# Tuning a nanobody against a Coemansia GSKIP domain protein

The target is a GSKIP domain-containing protein from the fungus Coemansia, and the sequence used here may be just one domain of it. The binding site is mostly helical, with strand and loop residues alongside.

Target sequence: MAGFTNGKDVEHEFALELQEHQYGIRSFTTPKVLRGQQHALQVESQLTLLDDVVVQVELDKRGYTMTSTSAAHLATYLNQPFEALTSLLLAISPEFQQAMHKNLQSKLAALARSQGEPSASDPSN

Starting nanobody: QVQLQESGGGLVQAGGSLRLSCAASGSISSFLFMGWYRQAPGKQRELLASIFGNGNTNYADSVKDRFTISRDNAKNTVYLQINSLKPEDTAVYYCNSLYDVGERTTEDYWGQGTQVTVSS

The predicted pose of the binder on its target:
């Protein structure tokens, strides 16, 4: 990963990405640097997906890697790095795909409101 | 950079069908997602259907019985089959596609739109 200088930068990036994808994740733990002698610039978080599958995800210079899963059918994705959190979630979670579809619809509605769609009280004056 | 071009729109009588195409060209990277949208005059743009890299699809409730999204991976082209058309389907139809472009980055691109006009 270009630009990483310490574990706090990696924790911050992972936290921002998790927050941006939270519409499609049931819950996640606060990203923390992995303990160990040589774990600088490796950060982990445990995600509970919308179907209650639990996965361990690490962020490092290779990207986002699922290192464990409670679902046997996800074994093919273990230890395969993805360059973006979006790419990982789309690969492992059909429920995330559905949630992304709905989230995009919500963003379009919010954009229409911010571009001056009148409130019920404005044009009646 | 990816360029998207919609085609297949036109004038059709109510009850008719059209197949819209969204062809991707340029520096194509890992395909993640394509959505078909429409916008009628004075209305907000709405997401109608989506298809993901693994082939899974989603539909808005308003169209799920009449519209079908599909992808030809070899041609980098996503289709929207629109059947049993009604005058309220009159709109400009747009595609938007999301790609994994490396460096922990995804980027989305829009086409310029294709007009569908349904006469009664």
């Amino acid at each position: 990963m270009a630009g990483f200088t310490n574990g706090k930068d990696v924790e911050h990036e992972f936290a921002l990405e998790l927050q941006e994808h939270q519409y499609g994740i049931r819950s996640f733990t606060t990203p923390k640097v992995l303990r160990g002698q040589q774990h600088a610039l490796q950060v982990e978080s445990q995600l509970t997906l919308l179907d209650d599958v639990v996965v361990q995800v690490e962020l490092d210079k290779r990207g986002y890697t699922m290192t464990s899963t409670s679902a046997a059918h996800l074994a093919t994705y273990l230890n395969q790095p993805f360059e973006a959190l979006t790419s990982l979630l789309l690969a492992i979670s059909p429920e995330f795909q559905q949630a992304m579809h709905k989230n995009l619809q919500s963003k379009l509605a919010a954009l229409a409101r911010s571009q001056g769609e009148p409130s019920a009280s404005d044009p009646s004056n | 950079q990816v360029q998207l071009q919609e085609s297949g729109g036109g004038l059709v009588q109510a009850g008719g069908s059209l197949r819209l195409s969204c062809a991707a060209s340029g520096s194509i990277s890992s395909f993640l997602f394509m959505g078909w949208y429409r916008q009628a005059p004075g209305k907000q743009r709405e997401l109608l259907a989506s298809i993901f890299g693994n082939g899974n699809t989603n539909y808005a409730d308003s169209v799920k019985d009449r519209f079908t999204i599909s992808r030809d991976n070899a041609k980098n082209t996503v289709y929207l089959q629109i059947n049993s058309l009604k005058p309220e389907d009159t709109a400009v139809y747009y595609c938007n596609s999301l790609y994994d472009v490396g460096e922990r980055t995804t980027e989305d691109y829009w086409g310029q739109g294709t007009q569908v006009t349904v006469s009664s």

Residues are numbered sequentially along each chain, without an antibody numbering scheme. All structures and effects here are computed, and none has been confirmed by experiment. Each mutant is made from the best design so far and compared with it.

## The CDR1 and CDR2 loops

What does L32V do, given that the binder's Leu32 in CDR1 rests against the target's Ser87? The swap is predicted to weaken binding greatly. No reliable pose emerges, so new contacts cannot be read. Valine is shorter and branches nearer the backbone, so it may fit this spot poorly.

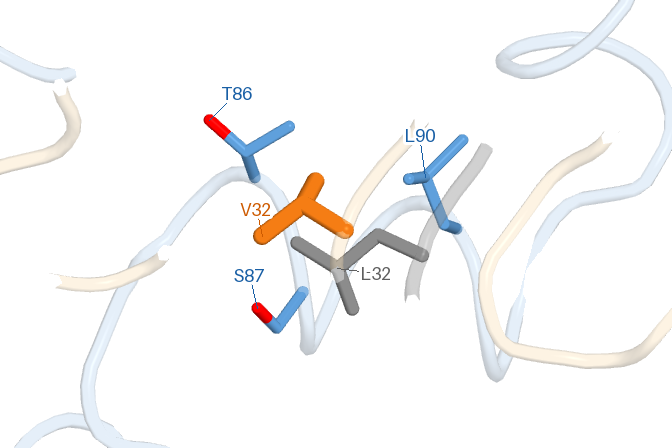
L32V near the target's Thr86, Ser87 and Leu90, with the old side chain gray, the new one orange and target residues blue. In every panel, a dashed line is a polar contact in that particular model; the text goes by what most predictions agree on, which may be fewer bonds.

How do F52I and N56D fare together in CDR2? The binder's Phe52 packs against the target's Leu90 and Gln97, and its Asn56 hydrogen-bonds to that same glutamine. The predicted effect is strongly negative, and the model cannot place the mutant with confidence. Losing the ring or turning an amide into an acid could each be responsible.

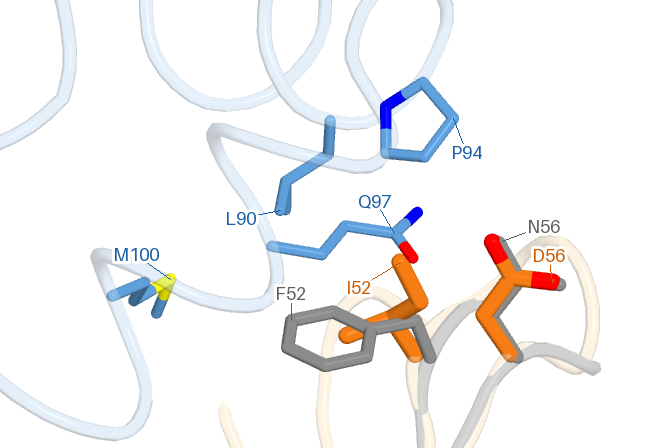
F52I and N56D laid onto the earlier pose, with the target's Leu90, Pro94, Gln97 and Met100.

## CDR3 and its neighbors

What follows from R104F? The binder's Arg104 touches the target's Met1, Phe4, Glu13 and Glu83, forming a salt bridge with Glu13 and a backbone hydrogen bond with Glu83. The modelled interaction gets weaker. Phenylalanine keeps Met1 and Phe4 and reaches the target's Lys61 and Gly63, but loses both glutamates. Extra packing apparently cannot replace those polar links.

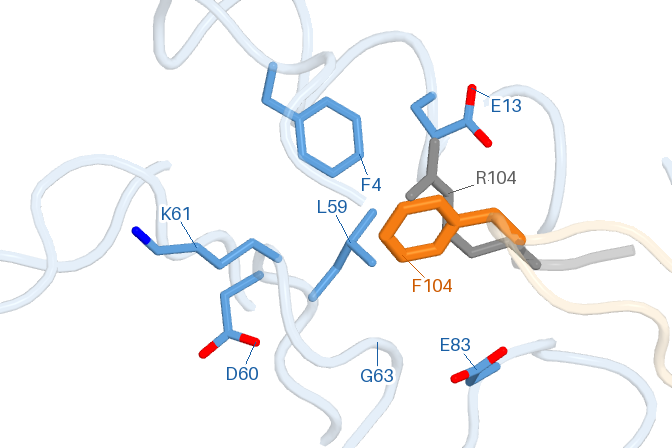
R104F among target residues including Phe4, Glu13, Lys61, Gly63 and Glu83.

And what of R104D, paired with F33Y? Besides the salt-bridging arginine, this replaces CDR1's Phe33, which lies on the target's Met100 and Leu104. The pair is predicted to weaken binding. Tyr33 keeps both contacts, while Asp104 touches the target's Tyr64 and sits close to Glu13, and the binder's Asn58 loses the target's Gln98. Repulsion from Glu13 is a plausible cause, though the tyrosine may contribute.

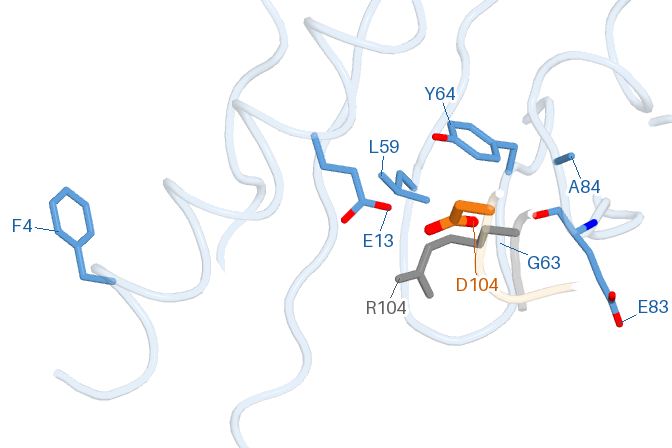
R104D with nearby target residues, including Glu13, Tyr64 and Glu83.

How does the interface respond to D100Y? The binder's Asp100 hydrogen-bonds to the target's Ser87 and lies near the like-charged Glu83. The modelled interaction gets much weaker, with no dependable pose. The hydrogen bond, or simply a small side chain, may matter more than relief from that repulsion.

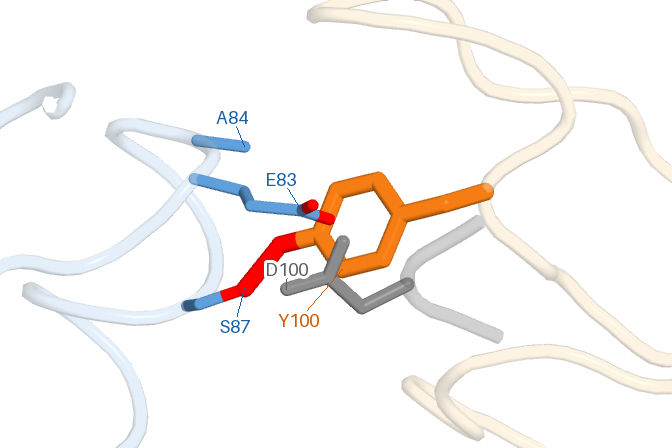
D100Y beside the target's Glu83, Ala84 and Ser87.

## Along the helix, and at the CDR3 tip

What happens with F52L alone, at the binder's contact with the target's Leu90 and Gln97? The predicted effect is heavily negative, and the binder's placement becomes uncertain. Leucine is still hydrophobic, which suggests that the broad, flat ring is what suits this surface.

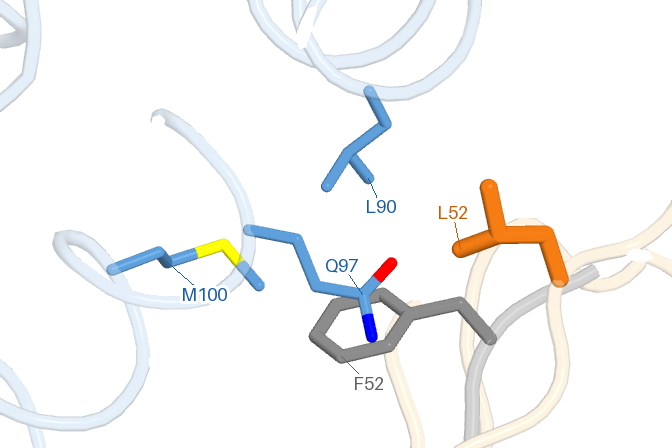
F52L next to the target's Leu90, Gln97 and Met100.

What about S50A, where the binder's Ser50 hydrogen-bonds to the target's His101? It is predicted to weaken binding sharply, and no convincing complex results. Only a hydroxyl is removed, so its bond to the histidine probably helps anchor CDR2.

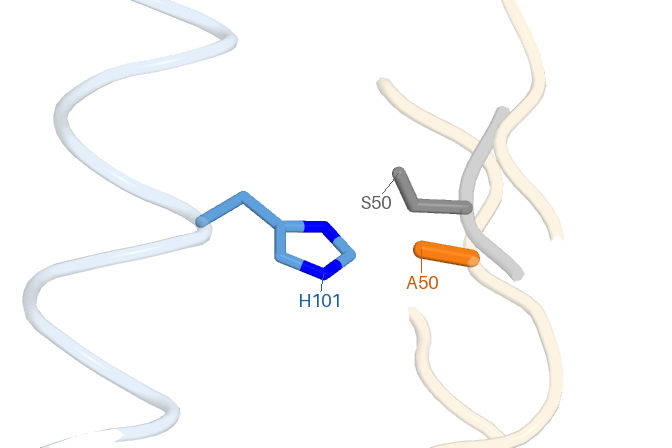
S50A opposite the target's His101.

Where does G102N lead, when CDR3's Gly102 only grazes the target's Glu83? The predicted effect is negative, and the pose is unreliable. So faint a contact explains little, but the loop may need backbone angles that glycine adopts most easily.

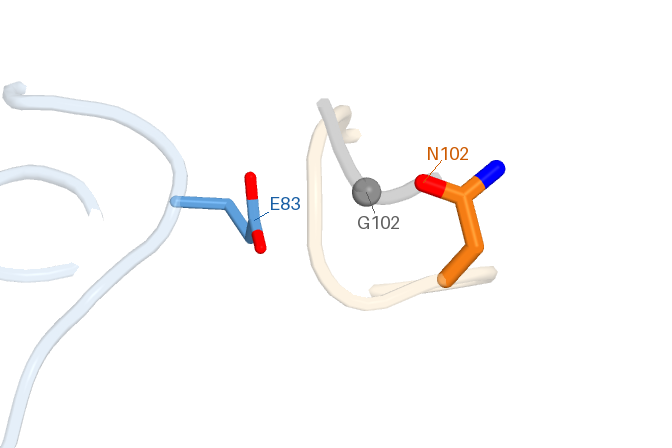
G102N near the target's Glu83.

What comes of N58Q, at the CDR2 residue that packs against the target's Gln98 and His101? The swap is predicted to strengthen binding greatly, and it is carried forward. Gln58 keeps the same partners, and the binder's framework Arg45 now touches the target's Leu108. The added methylene may offer more nonpolar surface for packing, although the contacts hardly account for so large a gain.

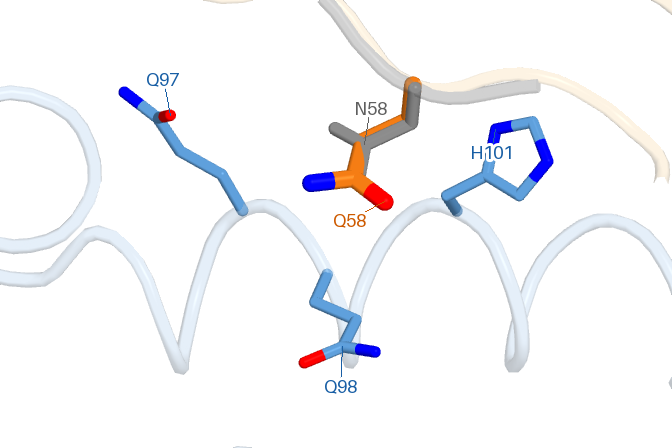
N58Q with the target's Gln97, Gln98 and His101.

How do F33M and Y59S play out on the Gln58 design? The binder's Phe33 covers the target's Met100 and Leu104, while its Tyr59 just brushes His101. The predicted effect is positive, so both swaps join Gln58 in the best design so far. The new residues keep the old contacts, and Arg45 lets go of Leu108. Flexible methionine may settle better into the hydrophobic patch, but neither swap is tested alone.

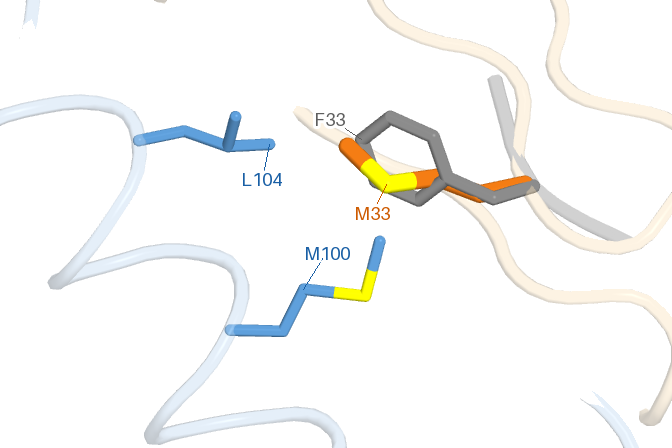
F33M against the target's Met100 and Leu104.

## The CDR3 flanks and CDR1

What do Y99V and E107R change, when neither binder residue has a lasting contact with the target? Predicted binding is essentially unchanged, and the pair is not kept. The replacements also stay clear of the target, though the binder's Leu32 picks up the target's Leu90. These positions probably contribute little directly.

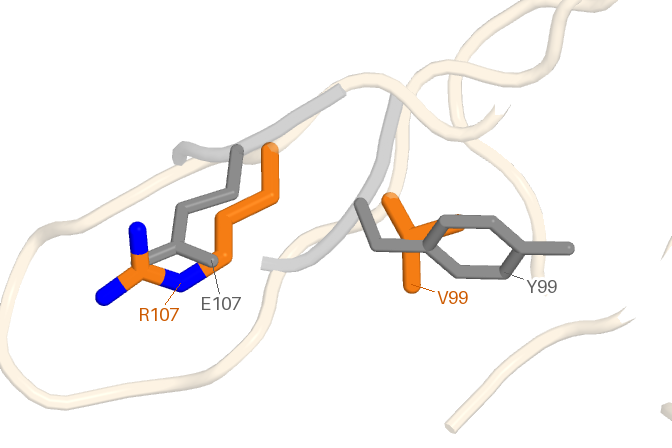
Y99V and E107R, with no target residue close enough to draw.

What results from combining L32Y with G102E? The binder's Leu32 meets the target's Ser87, and its Gly102 skims Glu83. The modelled interaction gets far weaker. The pose shifts, with Tyr32 on the target's Phe82 and Ser87, Glu102 making no steady contact, and the binder's Arg104 no longer packing against Glu13. A bulky ring or a new acid near an acidic patch could be displacing the binder.

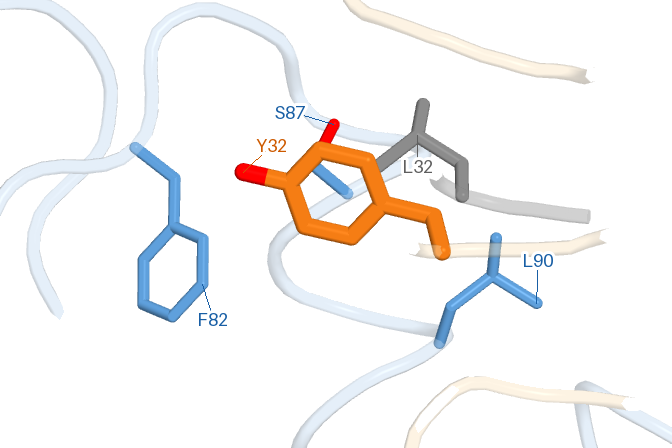
L32Y with the target's Phe82, Ser87 and Leu90.

## CDR2 in the updated design

How does F52L behave now that Met33, Gln58 and Ser59 are present? The binder's Phe52 still lies on the target's Leu90 and Gln97. The swap is again predicted to weaken binding severely. Leu52 keeps both partners, but the pose shifts, and the binder's Met33 leaves the target's Leu104 for Leu90, Gln97 and His101. The binder's Leu32 also loses Ser87, and its Tyr37 loses Leu108. The ring seems to hold the wider interface in register.

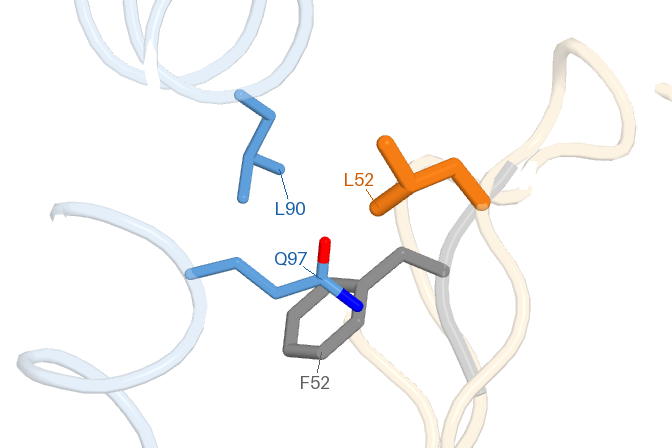
F52L in the updated design, with the target's Leu90 and Gln97.

What is the effect of L32I with S50Q, which alter the binder's packing on the target's Ser87 and its hydrogen bond to His101? The predicted effect is strongly negative. The binder adopts a different pose, with Ile32 against the target's Gln19 and Phe28, and Gln50 hydrogen-bonded to the Phe28 backbone. One or both new shapes probably fit the original site badly.

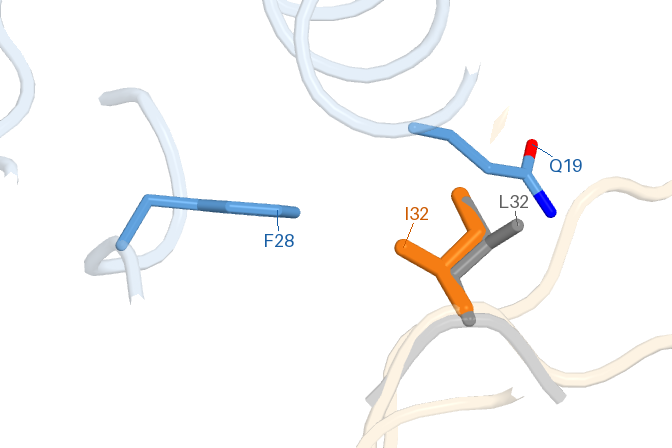
L32I with the target's Gln19 and Phe28, the old binder laid onto the new pose.

What does Q58L do to the binder's contact with the target's Gln98 and His101? The modelled interaction stays about as strong, and Gln58 is retained. Leucine packs on the same pair, while the binder's Leu47 loses its backbone hydrogen bond to the target's Gln105. Packing, more than the amide, appears to be what counts at position 58.

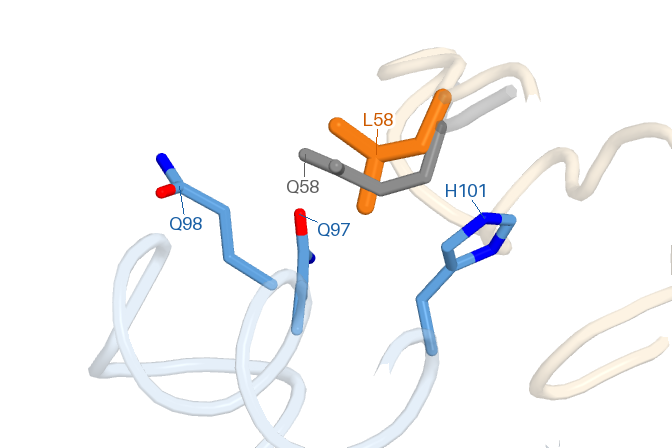
Q58L with the target's Gln97, Gln98 and His101.

## The whole interface

The best design overall carries F33M, N58Q and Y59S. It has a confidently modelled interface and is predicted to bind far more strongly than the starting nanobody.

Final sequence: QVQLQESGGGLVQAGGSLRLSCAASGSISSFLMMGWYRQAPGKQRELLASIFGNGNTQSADSVKDRFTISRDNAKNTVYLQINSLKPEDTAVYYCNSLYDVGERTTEDYWGQGTQVTVSS

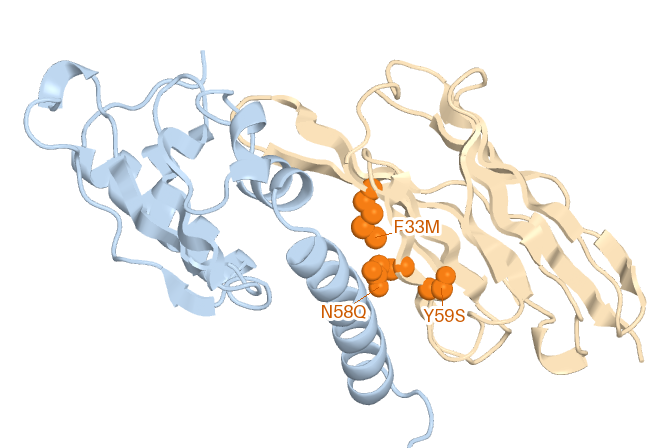
The final complex, with the target pale blue, the binder pale orange and side chains that differ from the start as orange spheres.

What does this target want from a binder? The predictions favor an aromatic Phe52 over the target's Leu90 and Gln97, a small hydroxyl-bearing Ser50 facing His101, and glutamine or leucine at binder position 58 against Gln98 and His101. They also favor Leu32 at the target's Ser87 and a hydrophobic residue at 33 over Met100 and Leu104, with methionine doing well in the company of Ser59. The binder's Asn54 and Asn56 hydrogen-bond to Gln97 in the final model, and its framework Tyr37, Gln44 and Leu47 cover the helix from His101 to Ala112, though none of these is tested alone.

In CDR3, the predictions favor Asp100 for its bond to the target's Ser87, glycine at 102, and a positive Arg104 to pair with the target's Glu13. They argue against an aliphatic residue at 52, a reshaped side chain at 32 or 50, added bulk at 100 or 102, and a phenyl ring or an acid at 104.